Side-chain substitutions in a minibinder against a DUF3024 protein

The target is a DUF3024 domain-containing protein from Rhodocyclus tenuis, with the sequence: MSAAHLQQPRALIDSAAPDATRQTSIAAATKLITSLLNAVVWLISQRFSVISFHGSRDIGGDKIVIVVAPSPRLHVVFKDDCAWRQRRQDGALTIYTWFADRFGVRIEWEEVTCL

The starting minibinder has the sequence: NEEFSINVYAERLNEKADEYEEKHGLSKEEKFEAYLEIVEEVKEILKPAVEKFFDGLSAESAQELLDIAEEELKKKLEEELNQ

All structures and binding outcomes described here are computed, not measured.

The first step makes the binder substitutions K31E and Y35K in helix 2. K31 has no stable target contact, while Y35 rests on target S45. The result is superior by the score and becomes the incumbent, the design on which further substitutions are made. E31 stays off the interface, K35 only grazes S45, and binder L73 gains target N38. These small changes do not clearly explain the improvement.

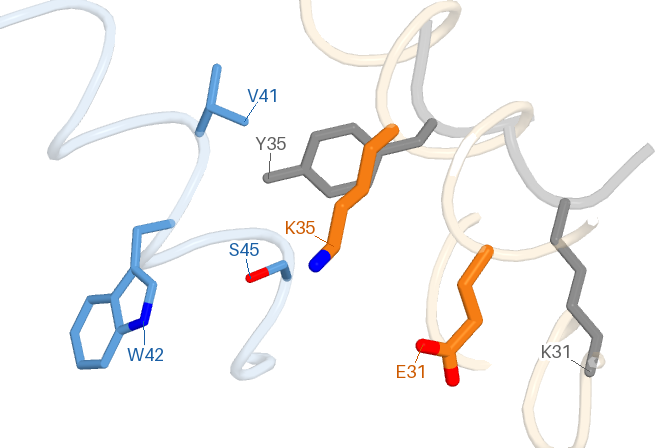
Y35K and K31E with target V41, W42 and S45, showing old side chains in gray, new ones in orange and target residues in blue. Only one of the repeated predictions is pictured each time, with dashes for its possible hydrogen bonds; the text follows the consensus of the predictions, so the two can differ.

L13M and N14E alter helix 1, where L13 lies against target V40, I44 and V50, and N14 touches target S49 and hydrogen-bonds to the V50 backbone. The score is essentially unchanged, so the incumbent stands. M13 keeps only I44, and E14 loses the hydrogen bond. The contacts do not show why these losses are tolerated.

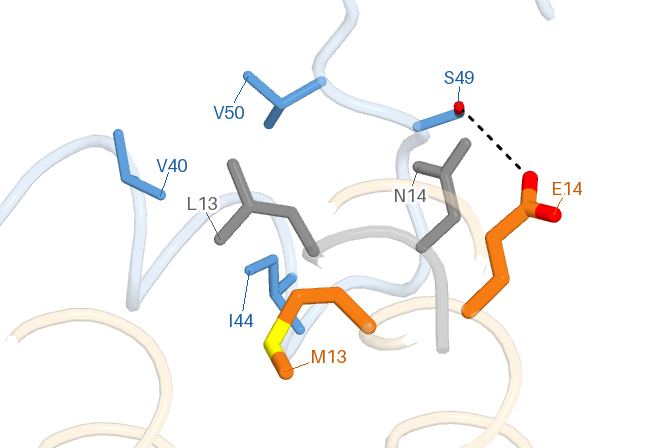
L13M and N14E with target V40, I44, S49 and V50.

Next, I6E replaces a loop residue touching target F53, and L81K a helix 3 residue with no lasting contact. This design is superior by the score, and both substitutions are carried forward. E6 lies against target S52, binder Y9 takes up target F53, and K81 stays free. A polar side chain may suit the neighbouring serine, although either substitution could be responsible.

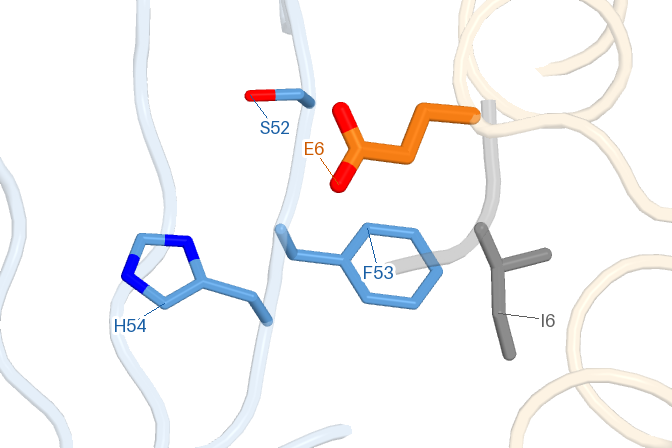
I6E with target S52, F53 and H54.

L57M and E70F change a loop leucine resting on target I13 and a helix 3 glutamate grazing target L37. By the score the pair is far inferior, and it is discarded. Neither new residue holds a contact, and binder I38 and V42 both lose target V41, which suggests looser packing along helix 2.

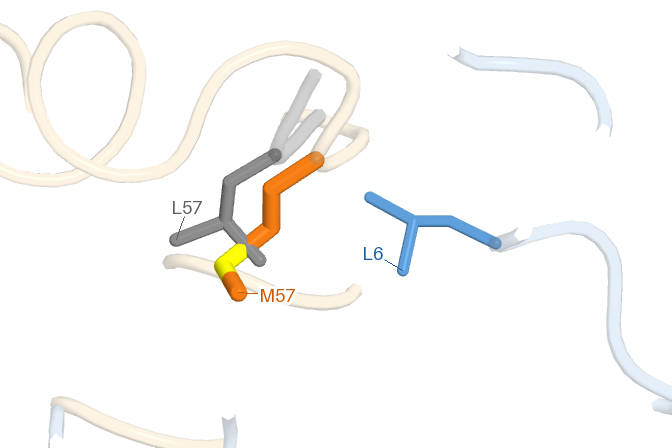
L57M with target L6, the old binder overlaid on the new pose.

In helix 3, L66M and L73F replace leucines that touch target I33 and target L37, N38 and V41, respectively. The variant scores as inferior to the incumbent. M66 scarcely reaches I33 and F73 retains only V41, so leucine's compact, branched shape may fit this target helix better.

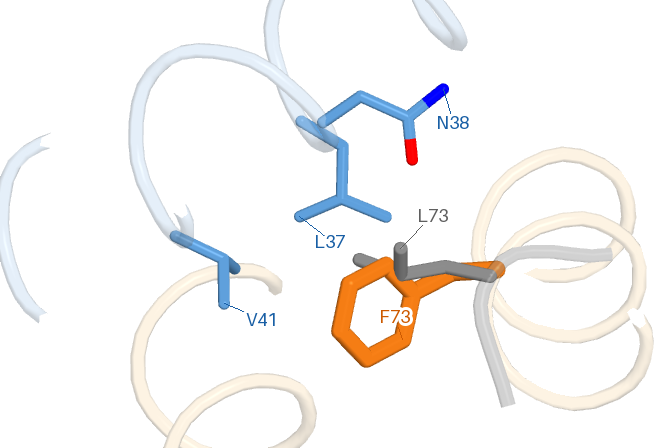
L73F with target L37, N38 and V41.

The following step combines F54Q and S58K. F54, in helix 2, sits against target A29, L32 and I33, whereas loop residue S58 has no regular partner. The outcome is far inferior by the score. Neither replacement engages the target, and the binder shifts. Polar glutamine is probably a poor cover for this hydrophobic patch.

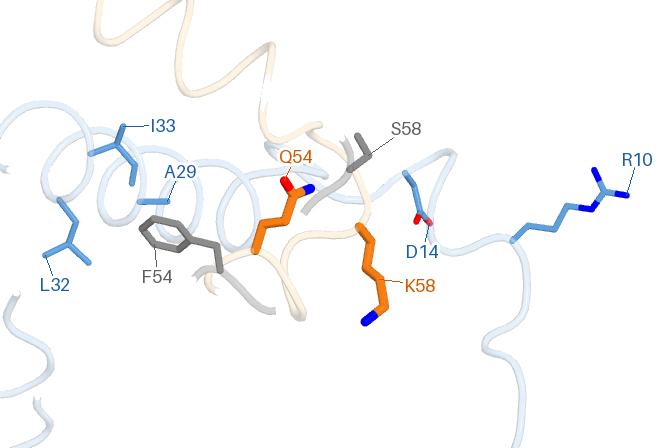
F54Q and S58K with target R10, D14, A29, L32 and I33.

V42L and F53E both fall in helix 2, where V42 meets target L37, V40 and V41, and binder F53 meets target G55 and I64. The score places this design below the incumbent. The binder moves, L42 loses V41, and E53 lies against target P9 instead. Trading an aromatic ring for a charge may cost nonpolar packing, though the larger leucine could also contribute.

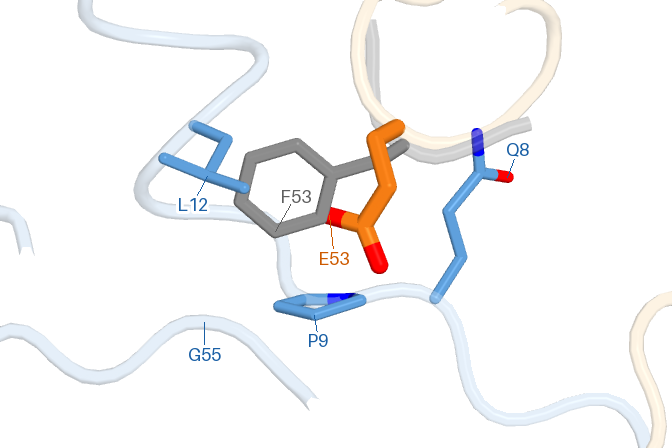
F53E with target Q8, P9, L12 and G55, the old binder overlaid on the new pose.

G56A changes a loop glycine that brushes target D14, and L73W changes the leucine on target L37, N38 and V41. Together they are inferior by a wide margin. W73 keeps all three partners, but A56 has none, and binder L46 loses target L37. The bulky indole may disturb nearby packing, or the loop may need glycine's flexibility.

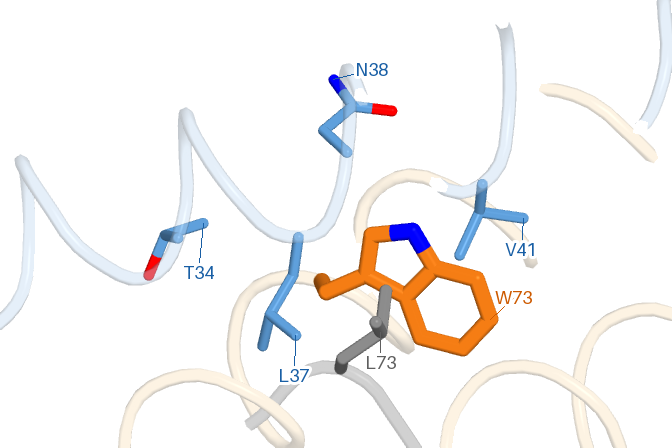
L73W with target T34, L37, N38 and V41.

K16H and F54W replace a helix 1 lysine skimming target I44 and the phenylalanine on target A29, L32 and I33. This step proves inferior by the score. H16 remains marginal, while W54 loses L32 as the binder repositions. Despite new hydrogen bonds to target F53 and H54, the larger ring seems to fit less well.

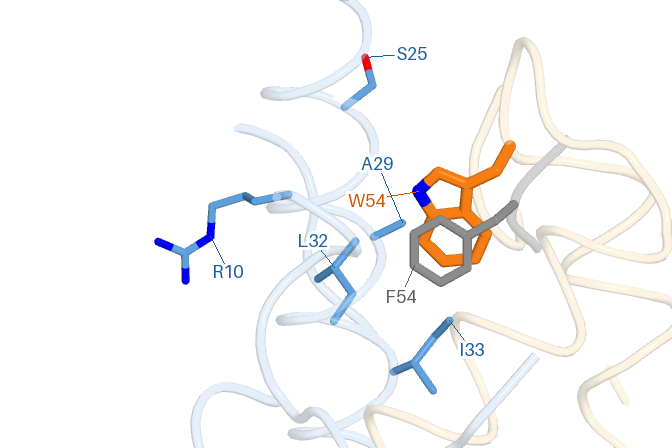
F54W with target A29, L32 and I33.

The same two residues, with the same initial contacts, next undergo K16G and F54M. The variant is inferior by the score. G16 leaves the target and M54 holds only A29. Methionine probably covers less of the patch than a phenyl ring does, and glycine may destabilize helix 1.

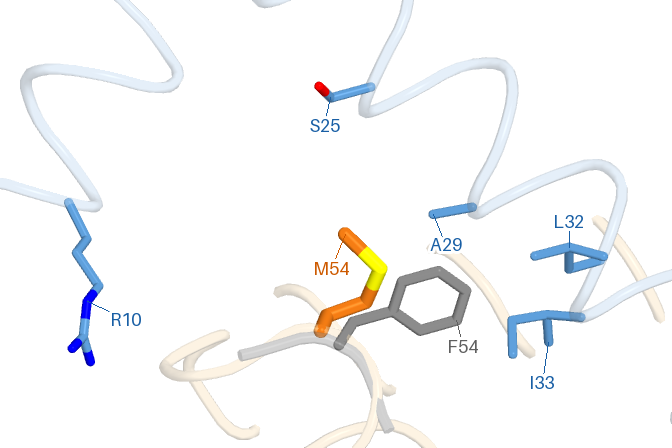
F54M with target A29, L32 and I33.

A49Y enlarges a helix 2 alanine touching target F53, while L73R puts a charge where leucine meets target L37, N38 and V41. The design is far inferior by the score. In a shifted complex, Y49 adds target L36, and R73 hydrogen-bonds to N38 but gives up L37 and V41. The polar bond probably cannot repay that lost packing, and tyrosine may add crowding.

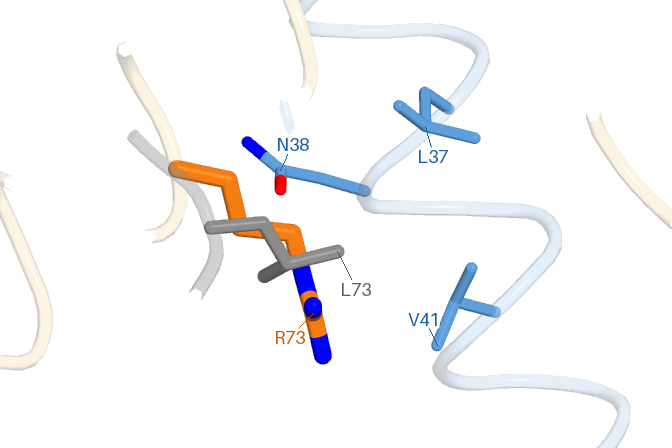
L73R with target L37, N38 and V41.

Y20S and L66H remove a loop tyrosine lying on target S45 and R47 and the leucine on target I33. By the score, the result is greatly inferior. The binder can no longer be placed reliably, so new contacts cannot be assigned. Loss of nonpolar surface at two separate sites is a plausible cause.

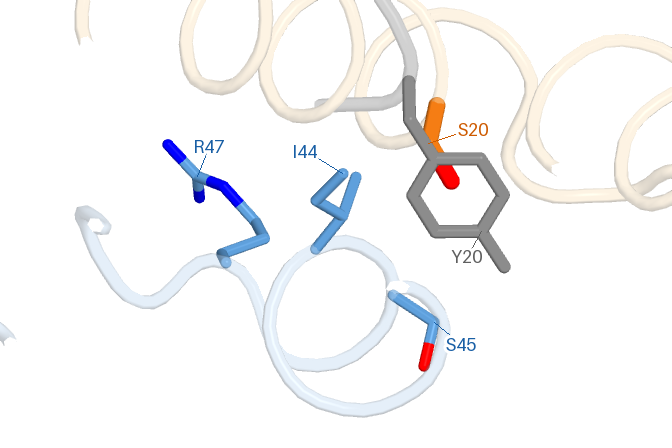
Y20S with target I44, S45 and R47.

K16S and F54K return to the lysine beside target I44 and the ring on target A29, L32 and I33. This combination scores as far inferior. S16 still grazes I44, but K54 finds no stable partner and the binder is displaced. As with glutamine, the patch appears to disfavor a polar side chain.

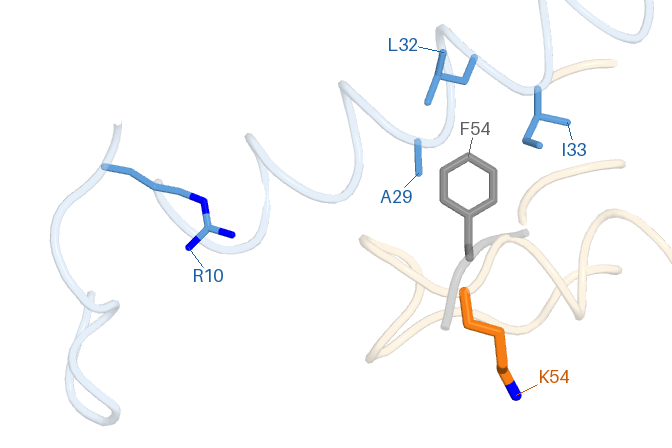
F54K with target R10, A29, L32 and I33.

L13Q and G56P alter the leucine on target V40, I44 and V50 and the glycine near target D14. The score marks the pair as far inferior. The binder shifts, Q13 only brushes I44 and V50, and P56 has no steady contact. Since methionine is tolerated at position 13, polarity may be the problem there, though proline could also strain its loop.

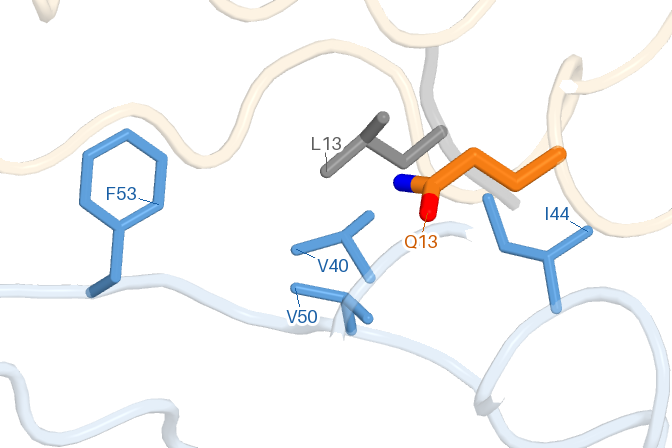
L13Q with target V40, I44, V50 and F53.

A10L and V39L enlarge a loop residue touching target I51 and a helix 2 residue touching target V41. The design is superior by the score and becomes the incumbent. L10 forms a backbone hydrogen bond with I51 and lies against target S52 and F53, while L39 adds target L37. Binder E2 and F4 also gain contacts with target R57. The leucines may fill spare room and help seat the binder's N-terminal segment along the target strand, but their effects cannot be separated.

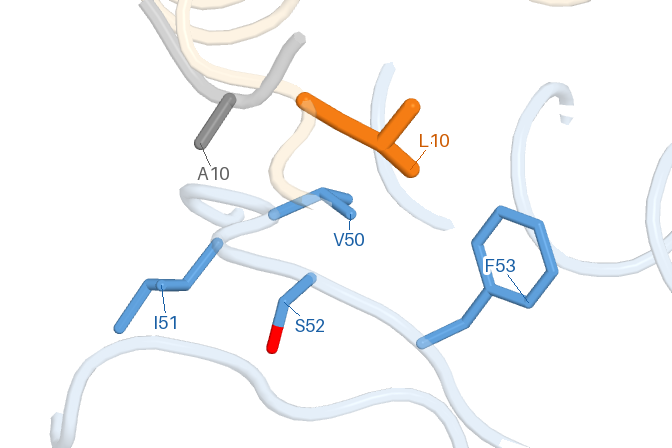
A10L with target V50, I51, S52 and F53.

On this new incumbent, F54Y and E70I replace the ring now touching target P9, A29 and I33 and the glutamate at the edge of target L37. The variant is far inferior by the score. Y54 loses P9, and although I70 settles against L37, binder L39 loses target V41. Placing a hydroxyl in a nonpolar site may be costly, but the contacts hardly account for so large a drop.

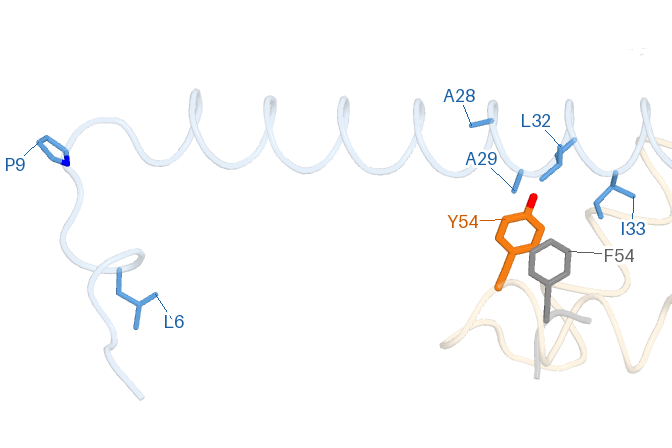
F54Y with target P9, A29, L32 and I33.

E22G and A49V change a loop glutamate grazing target R47 and the alanine on target F53. The result is inferior by the score, and the incumbent is retained. V49 keeps its partner and G22 has none, while binder E2, E3 and F4 lose hydrogen bonds to target R57, H54 and G55. Extra bulk at position 49 may unsettle the strand pairing, though the glycine could also matter.

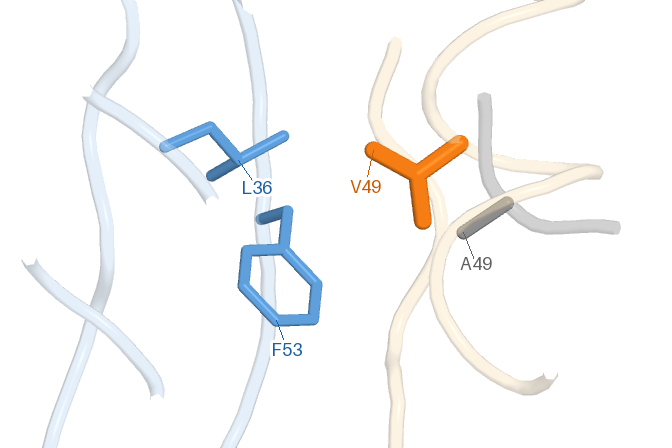
A49V with target L36 and F53.

E21F and K43A replace a loop glutamate lightly touching target R47 and a helix 2 lysine without a stable contact. The score finds this design far inferior. F21 lies on target S45 and R47, A43 brushes target L37, and binder D18 forms a salt bridge with R47. However, the binder shifts and its E2 and E3 lose their hydrogen bonds to the target strand, which probably outweighs those local gains.

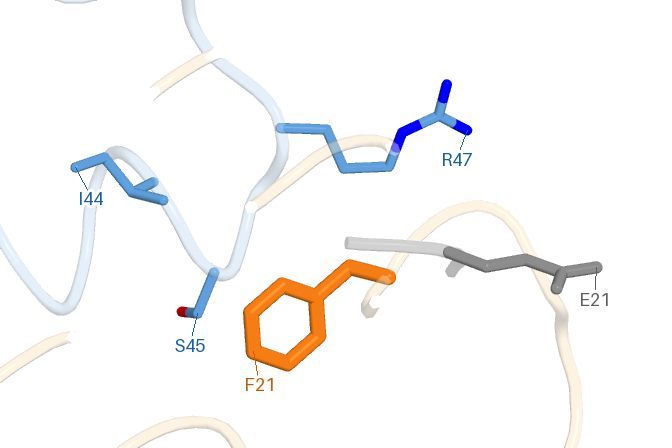
E21F with target I44, S45 and R47.

The best design overall carries I6E, A10L, K31E, Y35K, V39L and L81K. It is far superior to the start by the score, and its interface is predicted with confidence. Its sequence is: NEEFSENVYLERLNEKADEYEEKHGLSKEEEFEAKLEILEEVKEILKPAVEKFFDGLSAESAQELLDIAEEELKKKLEEEKNQ

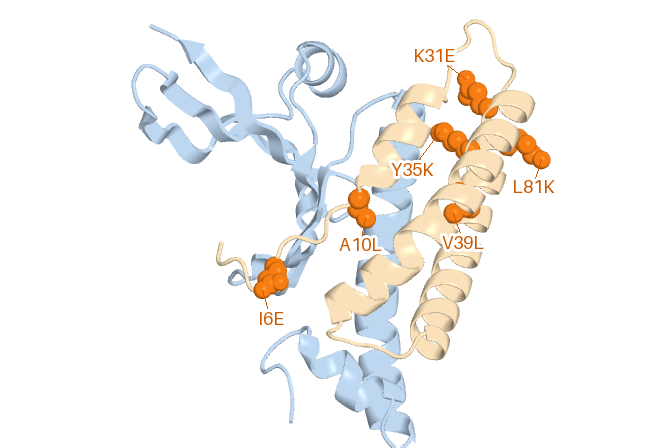
The final complex, with the target in pale blue, the binder in pale orange and side chains that differ from the start as orange spheres.

The predictions favor a binder that pairs with the target's strand while covering the nonpolar face of its helix. Binder E2, F4, V8 and L10 make backbone hydrogen bonds along target I51 to R57, with leucine at position 10 adding side-chain packing. Aliphatic side chains at binder positions 13, 38, 39, 42, 46, 66 and 73 cover the target helix from I33 to I44. Phenylalanine is preferred at binder 53 and 54, tyrosine at 20, and the small alanine and glycine at 49 and 56. Charges are accommodated at binder 6, 31, 35 and 81.

Because substitutions come in pairs, these preferences are inferences, best supported at F54 and L73, where every variant tried is inferior. The predictions disfavor polar or charged residues on the hydrophobic patches, larger rings at 54, aromatic bulk at 73, and new local contacts that come at the expense of the strand pairing.